Q: The target is a GLPGLI family protein from Cytophagales: MKHLFYFLFCVLISHIAFTQNFGTRIEAKYSIKEISPDKKQSLIVGKVFYDLNKETLIHNQTFPREQFLVFKDTAAYIVLNDSVMRTSSSAMTVGFSIYHLLLKNEMDDFGLSKMGFRLMDVEEVGNQVVSKWKHPASEEGYVAITQSEGLLEGIIFYKKKGEPLVKQYFKEHQKVGRYMFPMKIYEIIHTPLGDNKKITTHSDIKIDDFEDEAAIYSVFDDVILPVIRSGQIH

The starting minibinder is: DDDDDDDDDEFDVITLILQRALNLTGGFPTLDSFLALAEGYFDDPEDFLKFRRYIRSNYGDLFDDEEEEEEEEE

A: Every structure and outcome here is a computational prediction, with no assay behind it.

Q: The first design changes binder tyrosine 41 to phenylalanine and tyrosine 59 to isoleucine. Tyr41, in helix 2, rests on target Leu165, while Tyr59, in helix 3, grazes target Ser90. What happens?

A: It ties with the starting design in silico, so neither change is kept. Phe41 still rests on target Leu165, suggesting that this contact needs no hydroxyl. Ile59 makes no lasting contact.

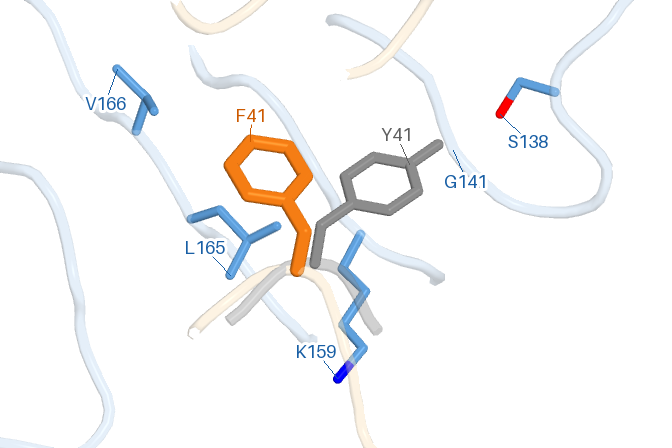
Tyrosine 41 to phenylalanine near target Lys159 and Leu165, with the old side chain gray, the new one orange and target residues blue. Dashes in these pictures mark polar contacts in a single prediction; the text follows the consensus of the predictions, so the two can differ.

Q: What about binder aspartate 9 to glutamate? Asp9, in helix 1, only brushes target Ala137.

A: Performance in silico is level, and the start remains the current lead. The longer glutamate settles against target Ala137, but so small a contact probably adds little.

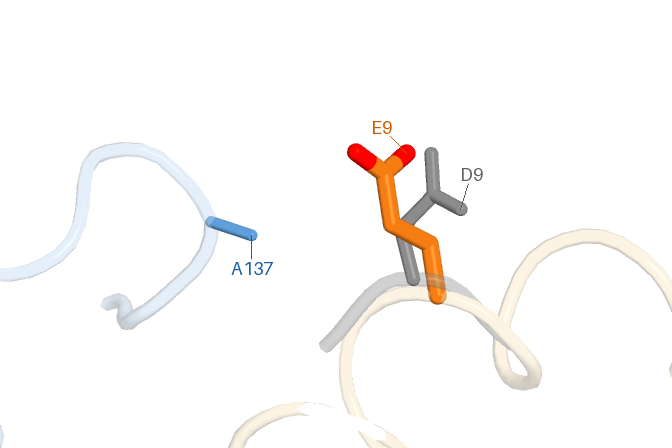
Aspartate 9 to glutamate beside target Ala137.

Q: In the binder loop after helix 1, take glycine 26 to serine and phenylalanine 28 to tyrosine. Gly26 skims target Leu57, His59, Phe71 and Met92, and Phe28 lies against target Leu69, Ile78 and Thr87.

A: This design matches the current lead in silico and is set aside. Ser26 grazes target Ile32 and Lys198, and Tyr28 gives up the old packing, just brushing target Ile44. Binder Thr25 gains a hydrogen bond to target Thr200, so losses and gains may cancel.

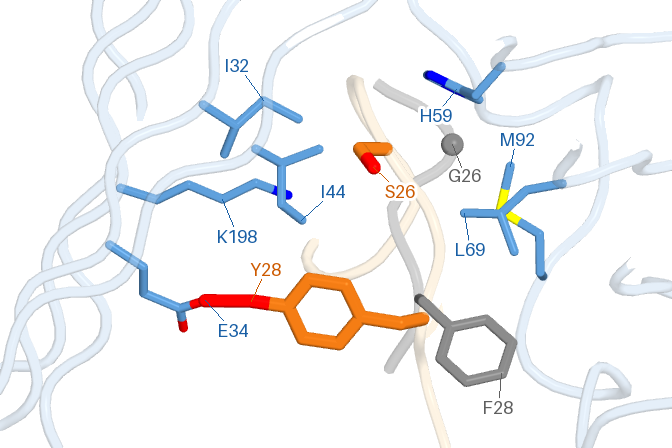
Glycine 26 to serine and phenylalanine 28 to tyrosine, with target Ile32, Ile44, Leu69 and Lys198.

Q: How does binder isoleucine 17 to methionine fare? Ile17, in helix 1, touches target Phe117 and Phe157.

A: It outperforms the start in silico and becomes the current lead. Met17 keeps only the contact with target Phe117, and binder Leu37 and Glu39 lose theirs with target Ile189 and Pro192. The contacts do not explain the gain, though a flexible, unbranched side chain may fit this aromatic patch more easily.

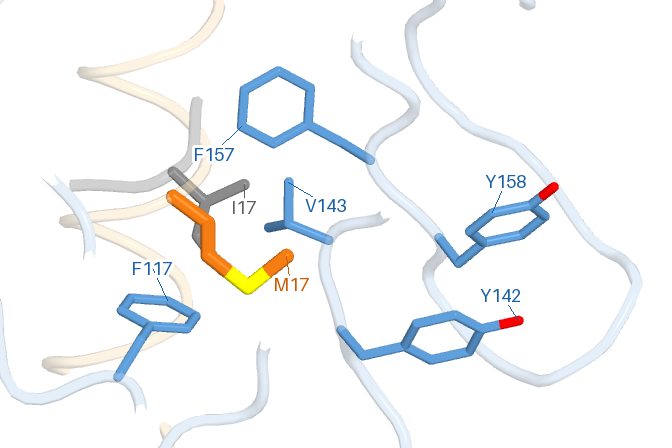
Isoleucine 17 to methionine among target Phe117, Tyr142 and Phe157.

Q: Consider binder glycine 27 to glutamine with leucine 37 to valine. Gly27, in the loop, lightly touches target Phe71 and Thr93. Leu37, in helix 2, sits on target Leu165 and Val166.

A: Together they outperform the current lead in silico, and both are carried forward. Gln27 reaches target Ile32, and Val37 meets target Ile189. Binder Leu22 also picks up that isoleucine and Glu39 regains target Pro192, although Leu24 and Thr25 each lose a contact. Helix 2 may be seated better, but neither change can be credited alone.

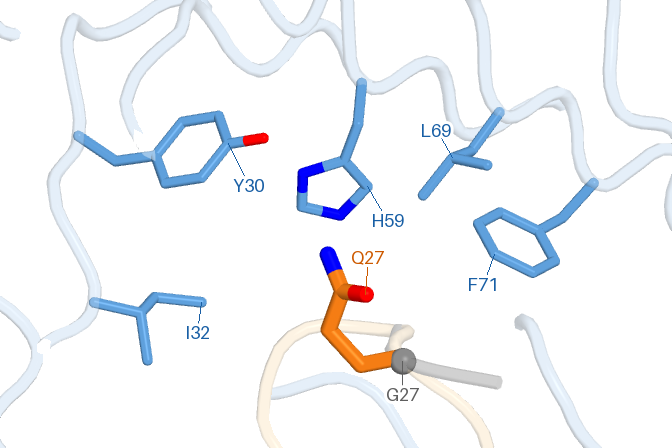
Glycine 27 to glutamine near target Ile32, His59 and Phe71.

Q: Now binder arginine 20 to tryptophan and threonine 25 to histidine. Arg20, in helix 1, hydrogen-bonds to the target backbone at Phe96 and Phe110 and lies against both, along with Leu101, Leu112, Met115 and Phe157. Thr25, in the loop, touches target Tyr99, and its backbone hydrogen-bonds to target His59.

A: The design underperforms in silico by a wide margin and is dropped. Trp20 keeps much of the packing and the bond to target Phe110, but loses the bond to Phe96. His25 bonds to target Thr200, and the link to target His59 disappears. Either bulky ring could be disturbing the fit.

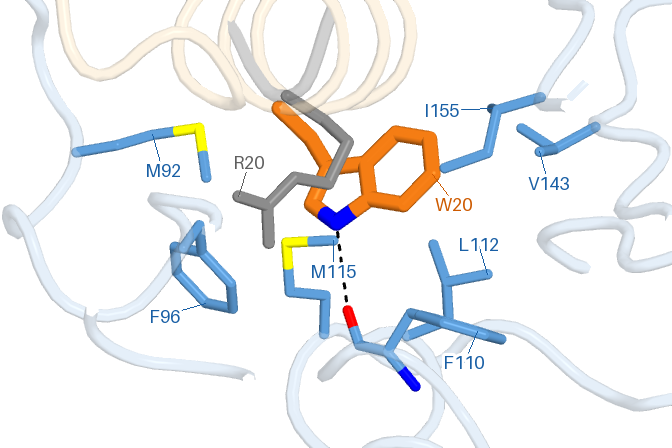
Arginine 20 to tryptophan amid target Met92, Phe96, Phe110, Leu112 and Met115.

Q: And binder phenylalanine 28 to arginine with aspartate 61 to proline? Phe28 now leans on target Phe71 and Ala76, while Asp61, in helix 3, has no consistent partner.

A: In silico the result is even, so the current lead stays. Arg28 lies along target Phe71, Ser88, Ser89 and Met92, hydrogen-bonding to Thr87 and the Ser88 backbone. Pro61 grazes target Ser89. Polar contacts seem able to stand in for the ring at this partly polar surface.

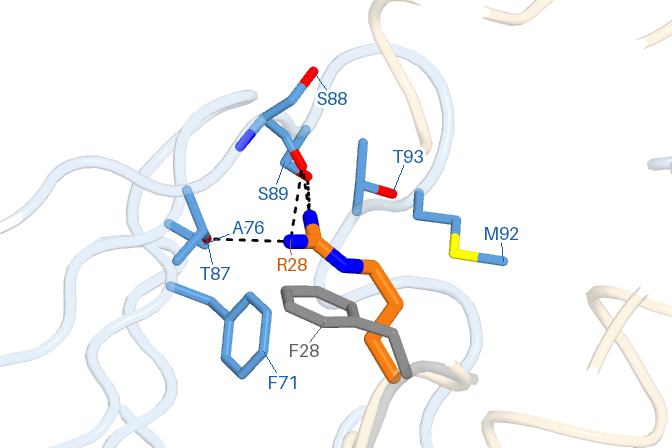
Phenylalanine 28 to arginine beside target Phe71, Thr87, Ser88 and Met92.

Q: What of binder glutamate 39 to aspartate and aspartate 64 to serine? Glu39, in helix 2, touches target Pro192, and Asp64, in the tail, makes no regular contact.

A: The pair is on par with the current lead in silico and is not kept. Asp39 still reaches target Pro192, so the extra length appears unnecessary. Ser64 merely skims target Thr87 and Ser88.

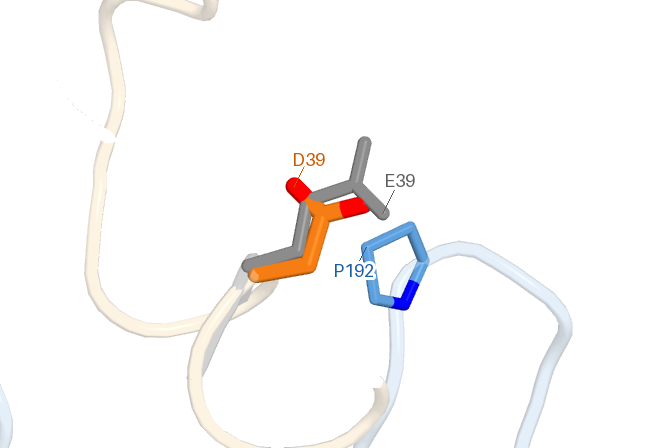
Glutamate 39 to aspartate next to target Pro192.

Q: Binder Pro29, in the loop, has no steady partner on the target. What does proline 29 to phenylalanine do?

A: It makes no real difference in silico, and proline stays. The ring finds target Met92 and binder Gln27 hydrogen-bonds to target Gln61, but binder Leu22 leaves target Ile189, possibly offsetting the gains.

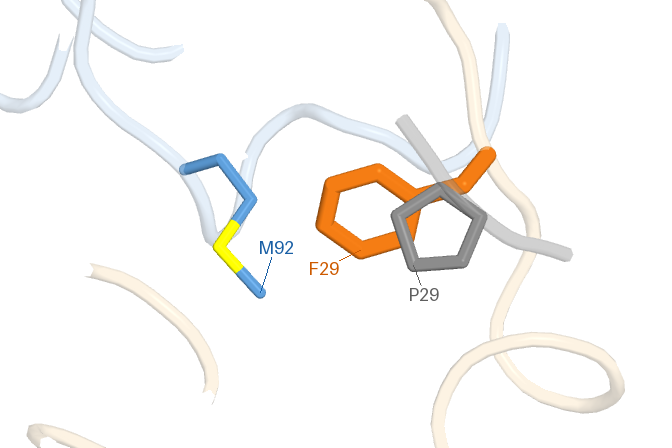
Proline 29 to phenylalanine by target Met92.

Q: Suppose helix 1 takes glutamate 10 to arginine and arginine 20 to lysine. Binder Glu10 sits against the like-charged target Glu139, and Arg20 has its two backbone bonds in the hydrophobic pocket around target Phe96.

A: The design holds level in silico, and neither change is adopted. Arg10 forms a salt bridge with target Glu139. Lys20 preserves both bonds but loses target Leu101 and Leu112. The bridge may be worth little near solvent, or the thinner packing may cancel it.

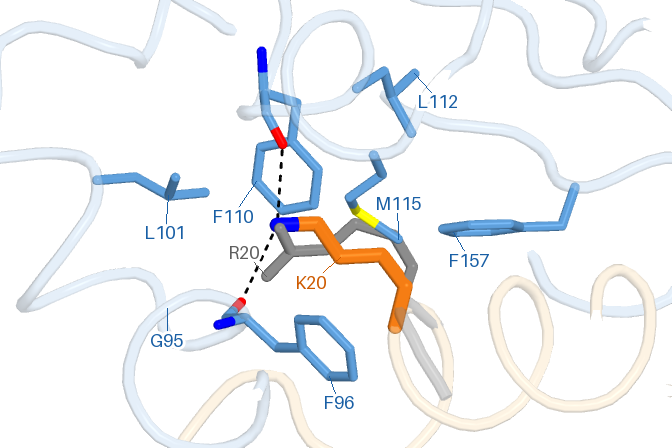
Arginine 20 to lysine among target Phe96, Phe110, Met115 and Phe157.

Q: What about binder arginine 20 to methionine with alanine 36 to leucine? Arg20 occupies that same pocket, while Ala36, in helix 2, hardly reaches target Thr191 and Pro192.

A: This combination outperforms the current lead in silico and replaces it. Met20 forms no hydrogen bonds but nestles against target Phe96, Leu112 and Phe157. Leu36 covers target Thr191, Pro192 and Leu193, and binder Leu16 and Met17 gain contacts too. Removing a charge from a greasy pocket could help, as could the extra hydrophobic cover, and the two effects cannot be separated.

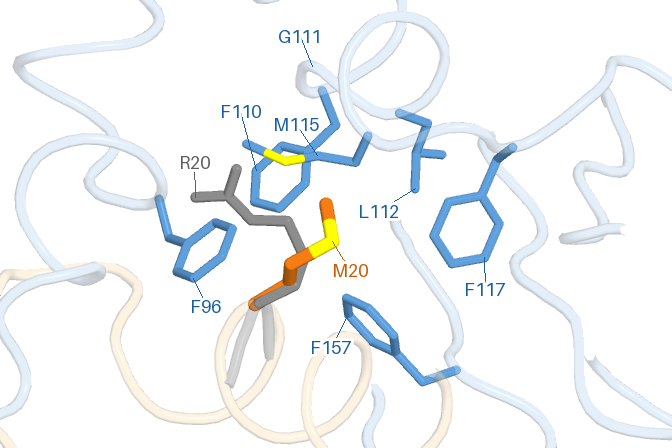
Arginine 20 to methionine among target Phe96, Leu112 and Phe157.

Q: How does binder tyrosine 41 to phenylalanine do by itself? Tyr41 now lies against target Lys159 and Leu165.

A: It neither outperforms nor underperforms in silico, so tyrosine remains. Phe41 keeps both contacts, again suggesting that the hydroxyl is dispensable.

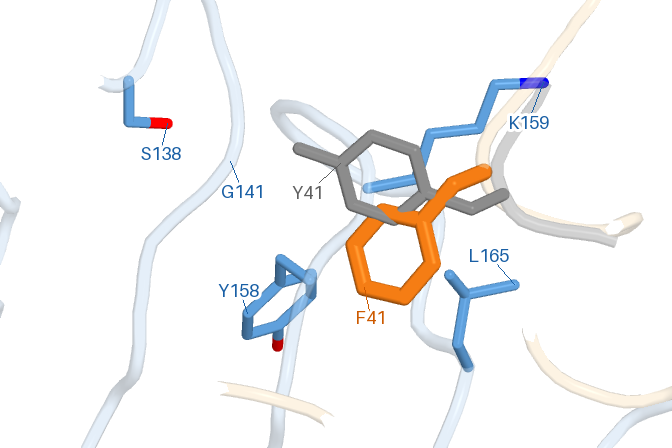
Tyrosine 41 to phenylalanine alongside target Lys159 and Leu165.

Q: In binder helix 3, take aspartate 61 to lysine and leucine 62 to tyrosine. Asp61 has no lasting contact, and Leu62 touches target Ser89.

A: The design draws even in silico, leaving the current lead in place. Lys61 brushes target Arg86, and Tyr62 takes over the contact with target Ser89. This helix probably lies too near the rim for these changes to matter much.

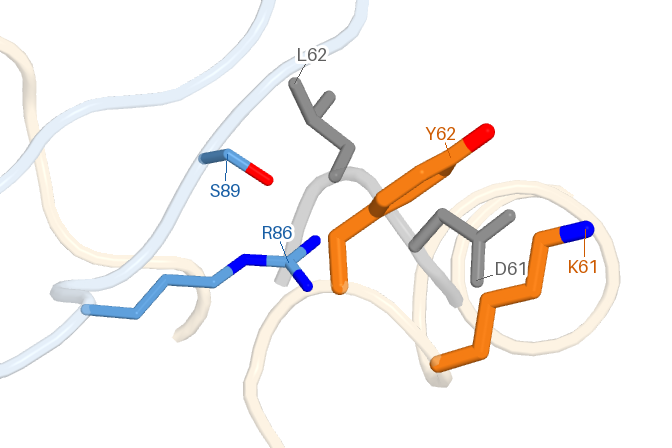
Aspartate 61 to lysine and leucine 62 to tyrosine near target Arg86 and Ser89, with the old binder overlaid on the new pose.

Q: And binder tyrosine 41 to aspartate with leucine 62 to histidine? Tyr41 rests on target Lys159 and Leu165, and Leu62 on target Ser89.

A: In silico it underperforms heavily and is discarded. Neither new residue holds a contact, the binder shifts, and its Met17 and Leu36 lose target Tyr142 and Pro192. A short, charged aspartate cannot cover a leucine as a ring does, which is a plausible cause, but His62 may share the blame.

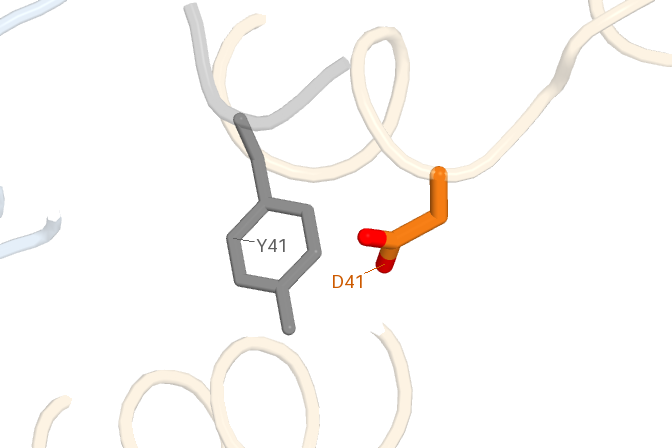
Tyrosine 41 to aspartate, with the old binder overlaid on the new pose and no target residue near enough to draw.

Q: What does binder proline 29 to phenylalanine do in the current lead, where Pro29 still lacks a partner?

A: It gives another tie in silico and is left out. This time the ring meets target Ala91 instead of Met92, which suggests it has no well-defined pocket.

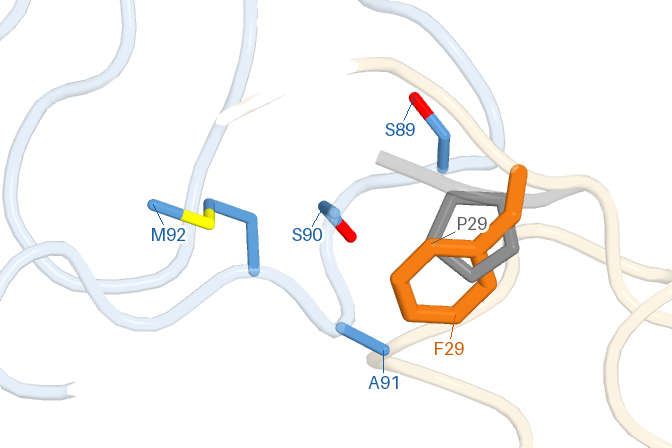
Proline 29 to phenylalanine near target Ala91 and Met92.

Q: What about binder threonine 25 to arginine? Thr25 touches target Thr200, and its backbone hydrogen-bonds to target His59.

A: The design underperforms severely in silico and is not kept. No reliable binding arrangement is predicted, so its contacts are unknown. A long, charged side chain may not fit here. The design with histidine at this position also fell sharply, though it carried another change.

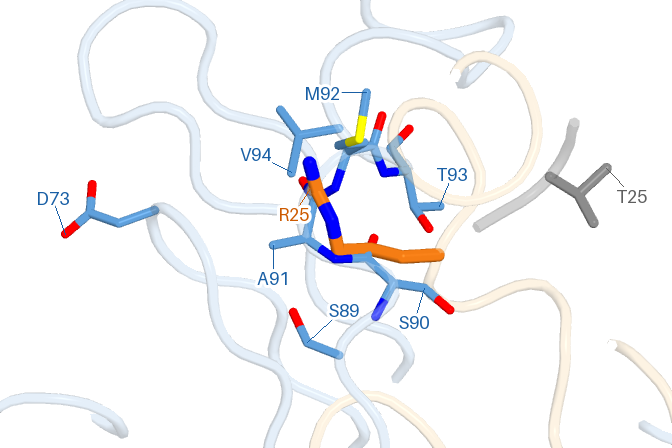
Threonine 25 to arginine, with the variant overlaid on the earlier pose near target Asp73, Met92 and Thr93.

Q: Which design is best overall?

A: The one combining Met17, Met20, Gln27, Leu36 and Val37. It far outperforms the start in silico, and its interface is predicted with confidence: DDDDDDDDDEFDVITLMLQMALNLTGQFPTLDSFLLVAEGYFDDPEDFLKFRRYIRSNYGDLFDDEEEEEEEEE

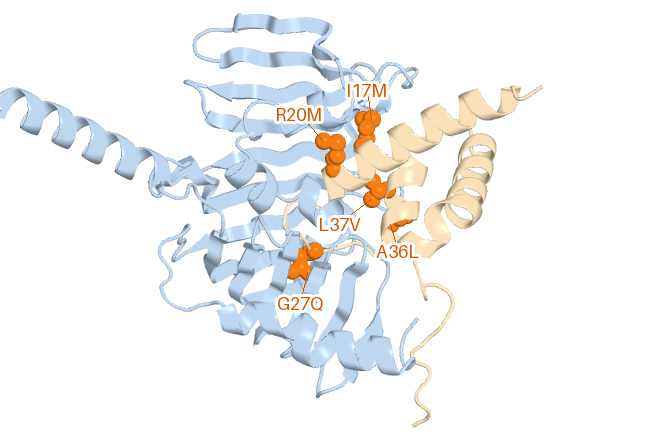
The whole final complex, with the target pale blue, the binder pale orange and side chains that differ from the start as orange spheres.

Q: What does this target want from a binder?

A: The predictions favor a hydrophobic face on helix 1, with binder Leu16, Met17 and Met20 against the patch formed by target Phe96, Phe117 and Phe157. In the loop, they favor keeping Leu24 and the small Thr25, whose backbones hydrogen-bond to target Ile98 and His59, with Gln27 reaching target Ile32 and His59.

On helix 2, they favor aliphatic side chains at 36 and 37, against target Pro192 and Ile189, and an aromatic ring at 41, over target Lys159 and Leu165. Binder Asp43 retains its salt bridges to target Lys159 and Lys160. Of the changes kept, only Met17 is shown to help on its own.

Changes at binder positions 9, 28, 29, 39 and 61 bring little predicted benefit. The clearest thing to avoid is arginine at 25. Tryptophan at 20 with histidine at 25, and aspartate at 41 with histidine at 62, are also strongly disfavored as pairs.